# Fitting a helical minibinder to ribosomal protein bS6

A surface that mixes nonpolar side chains with charged ones poses a double problem: a binder must cover the first without stripping water from the second and leaving them unpartnered. The small ribosomal subunit protein bS6 from Sulfurovum presented such a surface to a 63-residue minibinder. All structures and binding outcomes here were computed, not measured.

Target sequence: MNCYETLFVTQPTLTPEETKAQIQKILDVIVAQNGEILVVDDMGTRKLAYEVRKHKRGYYTVVYYKAQGGVIAEIERNLRINENIIKFLSVKYTNQKEVAHFNNLVASVGKKRETPKETPVAQEESPAETTVNVEDTSTPEEQA

Starting binder: GKDERMDALLGLMMANKEAYDARMAEIAKMGGKERRREEKRAHKDFMKDYIPAHQALMDVANQ

A model of the two together, with the target as the first chain:
Amino acid sequence: MNCYETLFVTQPTLTPEETKAQIQKILDVIVAQNGEILVVDDMGTRKLAYEVRKHKRGYYTVVYYKAQGGVIAEIERNLRINENIIKFLSVKYTNQKEVAHFNNLVASVGKKRETPKETPVAQEESPAETTVNVEDTSTPEEQA
Amino acid sequence: GKDERMDALLGLMMANKEAYDARMAEIAKMGGKERRREEKRAHKDFMKDYIPAHQALMDVANQ
């Protein structure tokens, strides 16, 4: 399994639900290629330095995942044909220093998204409670 | 602003990746252990530029 990153920019005219569907479509391609999604960094809508296909803004997403070689060709084929994707970039992390950096990135994003103290299995963080208990160690705040 | 800086960094990263992909396509015409050595060198060269640019992009994004 190799360490990969794919960054893509989705056109801003989509509703939030449509944008989520576009992201999920790419995640599904990764999973269909036997990839493992480690974390998704949603960076939101941002201005572009110049207009792309008449859009001055774009929705940035970065996916960090592990997969077999050859996965990038299929993922980028799906991104290239998708009218809703205006930019994309994929990178493989290979040597020990690169993989260490990749792992730091994944941990940094995971900590940011878990700052509200999510639990590993229970999706519901409602104080109504939770069977949170099956967890584990998914939040730094729980360690303290 | 910072959004335009993020997009400029992404543009640089994409341009460097295009150059890397073109270099890899040329290397694919080689054979044997020369090809393998050149692929590793090309990837190392690309990542040397990619990682700082990626970090700068993330720093701007998280500002």

The binder's first helix ran from target Arg46 and Lys47 past Tyr60 to Lys87 and Leu89. Its second helix met target Glu5, Val91 and Tyr93 on the strands, and Glu98, His101 and Leu105 on a helix. Each mutant was made from the best design so far, called the parent sequence.

## The first helix and the binder's tail

Consider Asp3Glu, which raised predicted affinity over the starting binder and was carried forward. The longer acid kept the salt bridge to target Arg46 but let go of Lys47. The pose shifted: binder Glu4 lost its contacts, while Asp7 paired with target Arg46, and binder Leu10 and Met14 reached target Met43 and Tyr60, respectively. The gain may have come from this resettling.

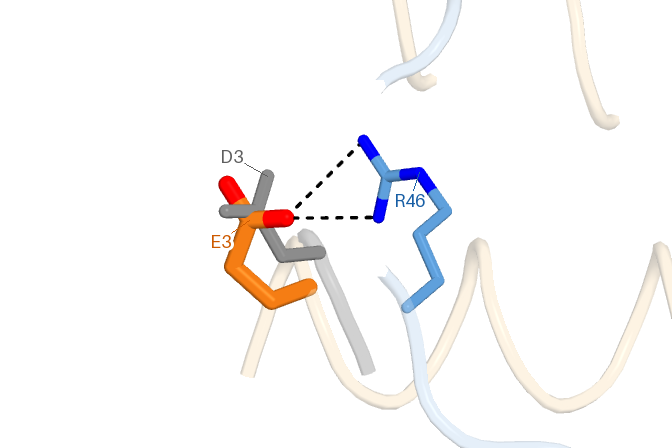
Asp3Glu beside target Arg46, with the old binder overlaid on the new pose (old side chain gray, new orange, target residues blue). In every panel, a dashed line is a polar contact in that particular model; the description keeps to bonds found in a majority of the models.

The Gln63Thr mutant was classed as neutral in predicted affinity and was not kept. Neither residue at the binder's tail held a lasting contact with the target.

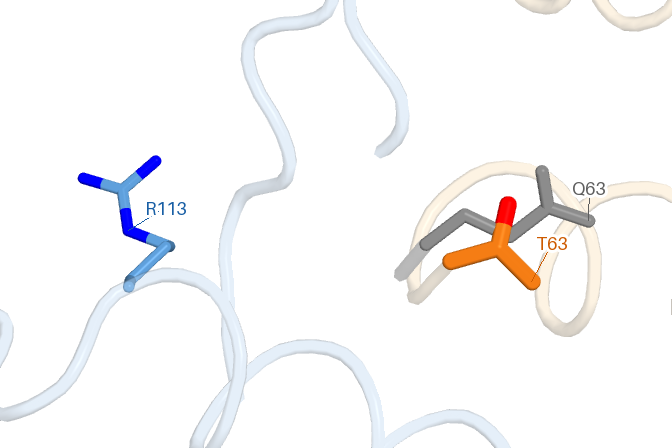
Gln63Thr, shown with target Arg113.

With Leu10Glu, the computed interface was far worse than that of the parent sequence. Leucine had rested against target Met43 and Tyr60. Glutamate still touched Met43 and formed a salt bridge with Arg46, but both it and binder Met14 lost contact with Tyr60. The ion pair apparently could not repay the cost of putting a charge on a nonpolar patch.

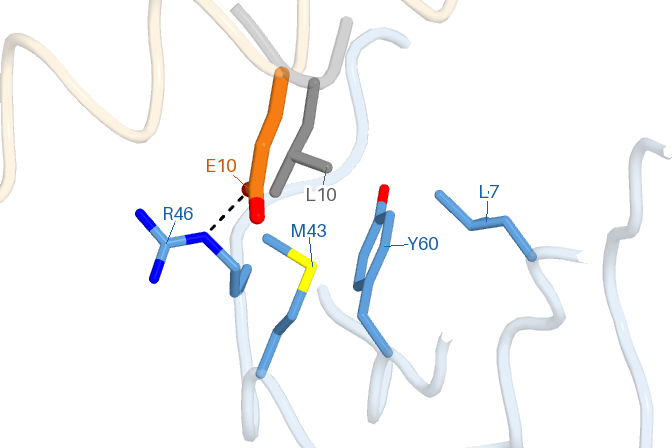
Leu10Glu among target Leu7, Met43, Arg46 and Tyr60.

## The second helix across the strands

The His54Lys + Ala56Met substitutions enhanced predicted affinity, and both entered the parent sequence. Lysine kept histidine's hydrogen bond to target Tyr64 and its contact with Leu105, while replacing a hydrogen bond to Glu5 with a salt bridge. Position 56 engaged no target residue steadily before or after. The new charge pair was the likelier cause, although neither edit was tried alone.

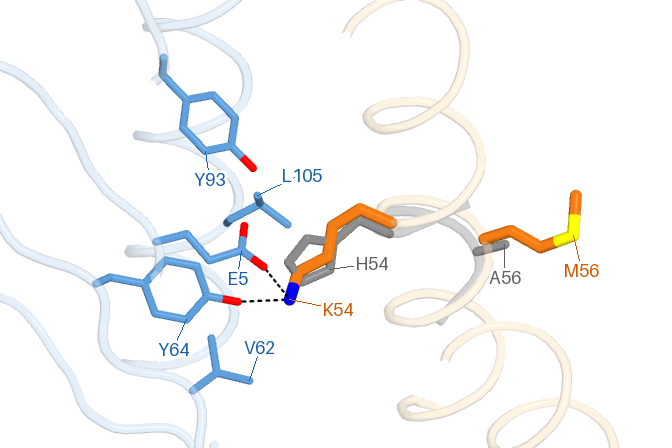
His54Lys + Ala56Met with target Glu5, Val62, Tyr64, Tyr93 and Leu105.

Glu34Lys + Arg36Lys on the binder left predicted binding flat, and the parent sequence stood. Neither second-helix position had a steady partner on the target, whatever its charge.

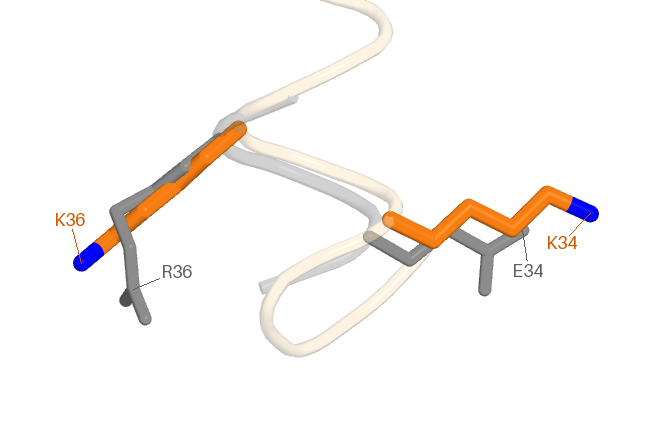
Glu34Lys + Arg36Lys, with no target residue near enough to draw.

Consider Phe46Leu + Met47Ile, which sharply lowered predicted affinity. The smaller leucine lost phenylalanine's contact with target Val91. Methionine had spanned target Val91, Tyr93 and Glu98, whereas isoleucine reached only Glu98. New contacts near the binder's tail, with target Ser108 and Val109, apparently did not make up for the lost strand coverage.

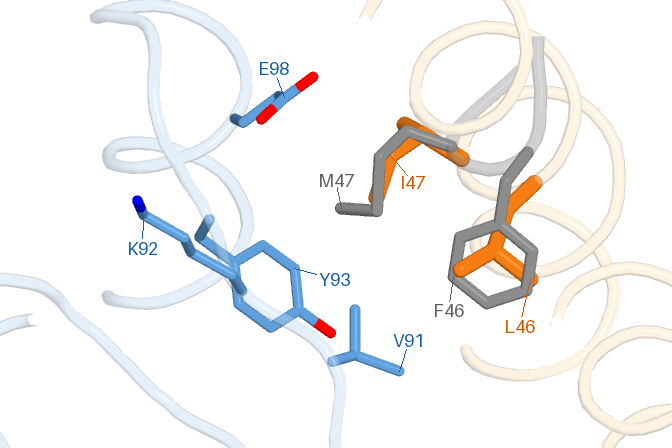
Phe46Leu + Met47Ile opposite target Val91, Lys92, Tyr93 and Glu98.

The single mutant Met47Ile was predicted to be affinity-reducing, though less severely than the pair. It again gave up target Val91 and Tyr93, suggesting that a short, branched chain could not match methionine's reach. The milder loss implied that Phe46Leu had added harm of its own.

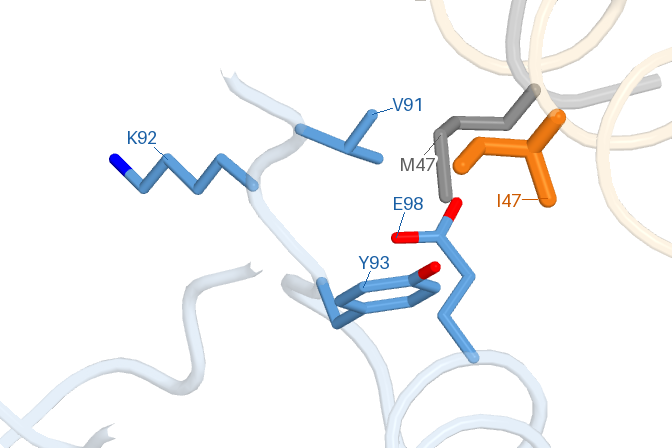
Met47Ile opposite target Val91, Lys92, Tyr93 and Glu98.

For Lys54Arg, the modelled interface was worse than that of the parent sequence. Arginine kept the salt bridge to target Glu5 and the hydrogen bond to Tyr64, and added a bridge to Asp41, but no longer packed closely against Glu5 or Tyr64. Fit may have mattered more than an extra ion pair.

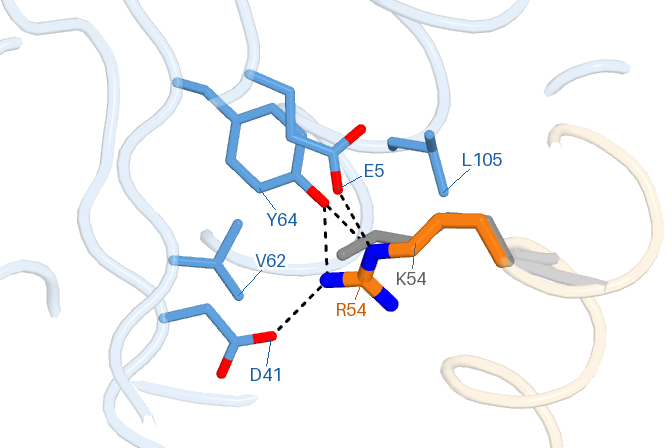
Lys54Arg near target Glu5, Asp41, Tyr64 and Leu105, with the old binder overlaid on the new pose.

## Along the contact faces of both helices

The Met14Phe + Arg36Lys substitutions were neutral for predicted affinity and were not retained. The ring kept target Lys87 and Leu89 and exchanged Tyr60 for Leu7, Val9 and Phe88, while binder Glu18 lost its salt bridge to target Lys87. Position 36 stayed out of contact. Gains and losses may have cancelled.

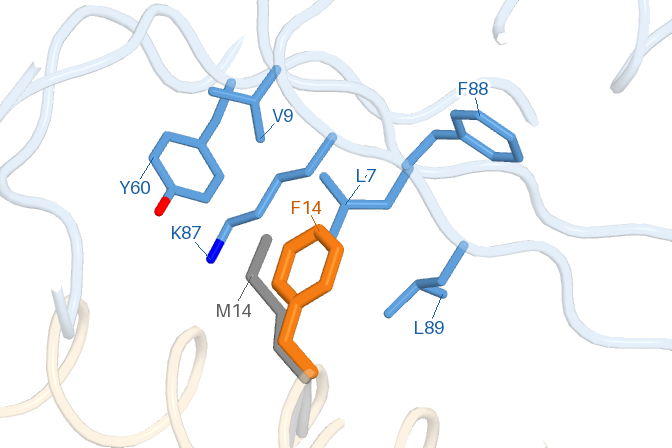
Met14Phe among target Leu7, Val9, Tyr60, Lys87, Phe88 and Leu89, with the old binder overlaid on the new pose.

Met6Tyr + Ile51Leu on the binder sent predicted binding far down. Tyrosine, on the first helix, kept target Arg46 and added Met43. Leucine, on the second, kept target Glu98 and His101 and added Tyr93. These contacts did not explain the loss, and neither edit was isolated.

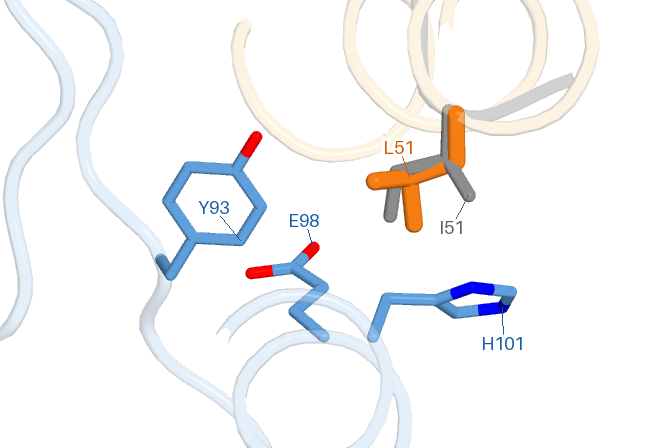
Ile51Leu beside target Tyr93, Glu98 and His101.

Consider Tyr50Phe + Lys54Arg, which lowered expected affinity. Without its hydroxyl, binder residue 50 lost its hydrogen bond and packing with target Glu5 but still covered Val91. Arginine again lacked lysine's packing against target Tyr64. Since Lys54Arg alone had fared similarly, the loss could not be assigned to the missing hydroxyl.

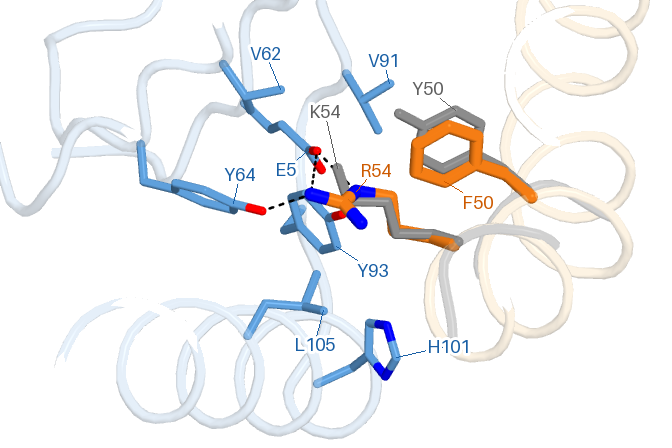
Tyr50Phe + Lys54Arg with target residues including Glu5, Tyr64, Val91 and Leu105.

The Met47Arg mutant was predicted to be strongly affinity-reducing. Arginine formed a salt bridge with target Glu98 but abandoned Val91 and Tyr93, and binder His43 lost its hold on target Thr94 and the Lys92 backbone. As with isoleucine, the likely cost was lost nonpolar contact, which length and charge did not replace.

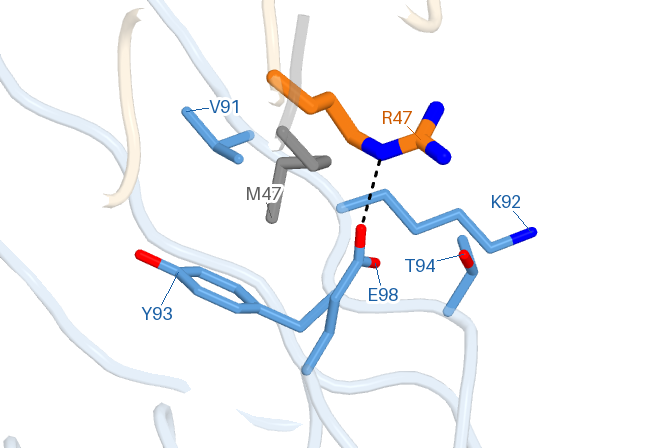
Met47Arg opposite target Val91, Lys92, Tyr93, Thr94 and Glu98.

The computed interface for Ile51Val was about equal to that of the parent sequence, which remained unchanged. One carbon smaller, valine kept target His101 and released Glu98, suggesting that the latter contact contributed little.

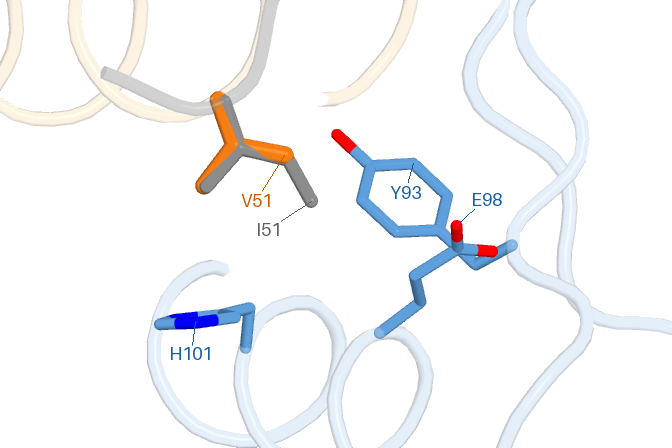
Ile51Val beside target Tyr93, Glu98 and His101.

The Leu10Tyr substitution was neutral for predicted affinity and was not adopted. Tyrosine preserved the contacts with target Met43 and Tyr60 and extended to Leu7 and Arg46, while binder Leu57 lost touch with target Met43. The patch seemed to accept a ring without rewarding it.

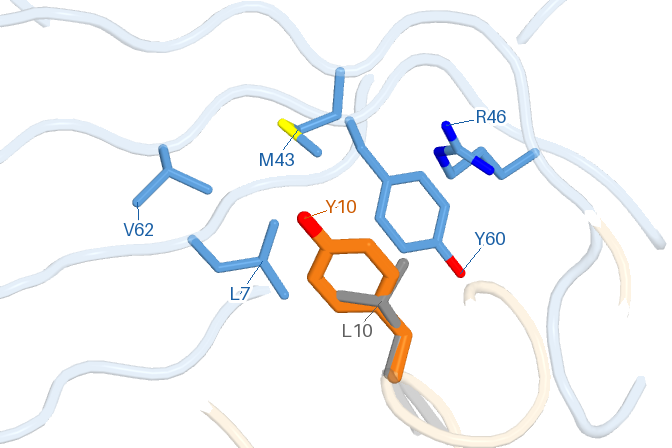
Leu10Tyr among target Leu7, Met43, Arg46, Tyr60 and Val62.

Glu3Gly + Tyr50Phe on the binder left modelled binding level, and neither edit was kept. Binder positions 3 and 7 lost their salt bridges to target Arg46, and Phe50 could not hydrogen-bond to target Glu5. The packing gained with Asp3Glu also disappeared, but binder Glu4 returned to target Lys47 and Ala49, perhaps in compensation.

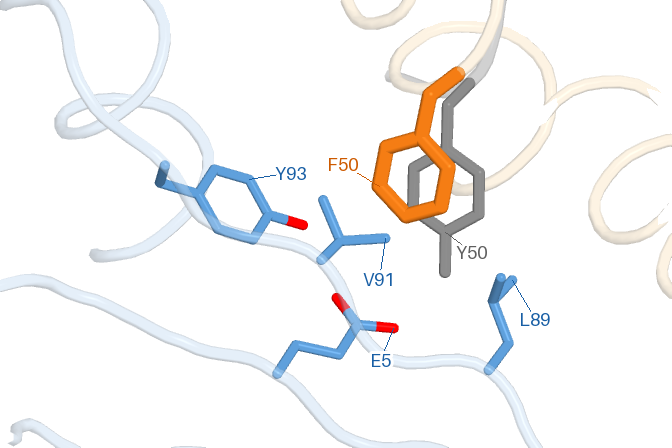
Tyr50Phe near target Glu5, Leu89, Val91 and Tyr93.

Consider Leu10Met + Met47Glu, which greatly lowered predicted affinity. The binder could not be placed reliably, so its new contacts were unknown. An acid replacing methionine near target Val91 and the like-charged Glu98 was a plausible cause, but the two edits were not separated.

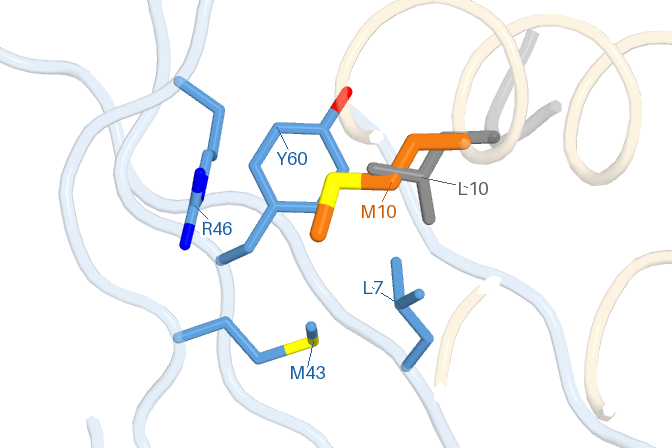
Leu10Met, shown with target Leu7, Met43, Arg46 and Tyr60.

## The first helix between target Arg46 and Lys87

The Met6Asn + Glu18Val mutant was classed as far weaker in predicted affinity. Asparagine only grazed target Arg46, against which methionine had rested. Valine lost glutamate's salt bridge to target Lys87 and its hydrogen bond to the target's own Tyr50. Either loss, or both, could have been responsible.

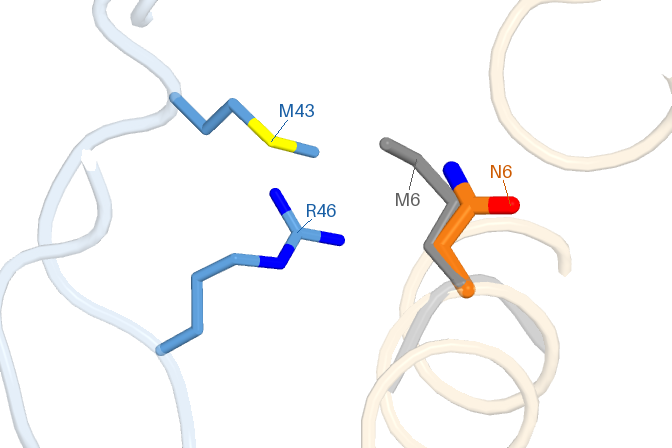
Met6Asn beside target Met43 and Arg46.

For Leu10Tyr + Ile51Thr, the modelled interface roughly matched that of the parent sequence and did not displace it. Tyrosine again spread over target Leu7, Met43, Arg46 and Tyr60. Threonine, like valine, held target His101 but not Glu98, so a small polar residue seemed tolerable there, at least in this pairing.

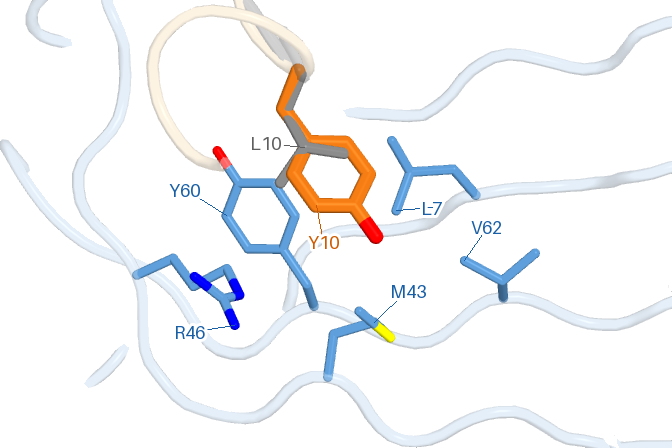
Leu10Tyr with target Leu7, Met43, Arg46, Tyr60 and Val62.

The Leu10Glu substitution, repeated on the current parent sequence, again greatly reduced predicted affinity. Glutamate paired with target Arg46 as before, this time keeping Tyr60 and losing Met43. In neither model did it span both residues, as leucine and tyrosine had.

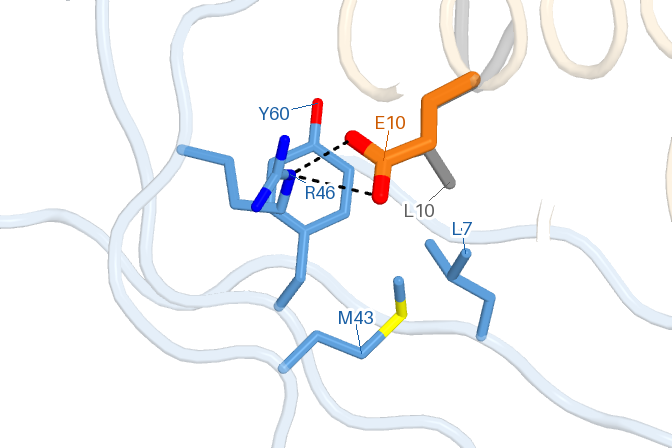
Leu10Glu with target Leu7, Met43, Arg46 and Tyr60.

## The interface as a whole

The best design carried Asp3Glu + His54Lys + Ala56Met. Its interface was modelled with confidence, and its predicted binding was far better than that of the starting binder.

Final binder: GKEERMDALLGLMMANKEAYDARMAEIAKMGGKERRREEKRAHKDFMKDYIPAKQMLMDVANQ

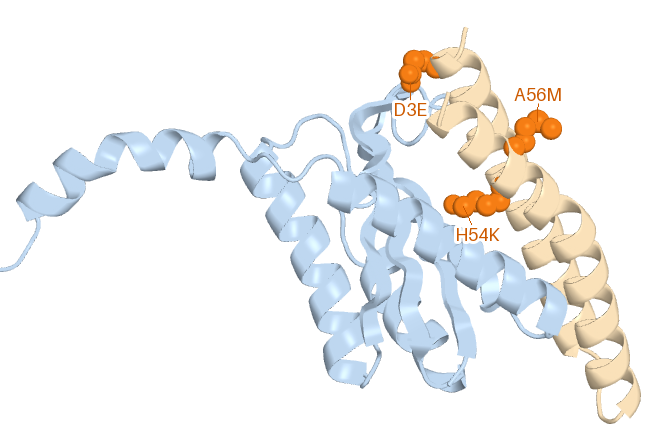
The final complex, with the target pale blue, the binder pale orange and the side chains changed from the start as orange spheres.

On the first helix, the predictions favored acids facing the target's basic residues: binder Glu3 and Asp7 at target Arg46, and possibly binder Glu18 at target Lys87. Between them, they favored leucine or tyrosine at position 10, covering target Met43 and Tyr60, and accepted methionine or phenylalanine at 14. Methionine was the safer choice at 6, although it was only replaced in double mutants.

On the second helix, they favored binder Phe46 on target Val91, a long, flexible methionine at 47 across target Val91 and Tyr93, and lysine at 54 against target Glu5 and Tyr64. Position 51 tolerated smaller side chains, while edits at 34, 36 and 63 made little difference.

The predictions argued against glutamate at 10, isoleucine or a charged residue at 47, and arginine at 54. On this surface, a new salt bridge was a poor trade at those positions when it cost existing packing.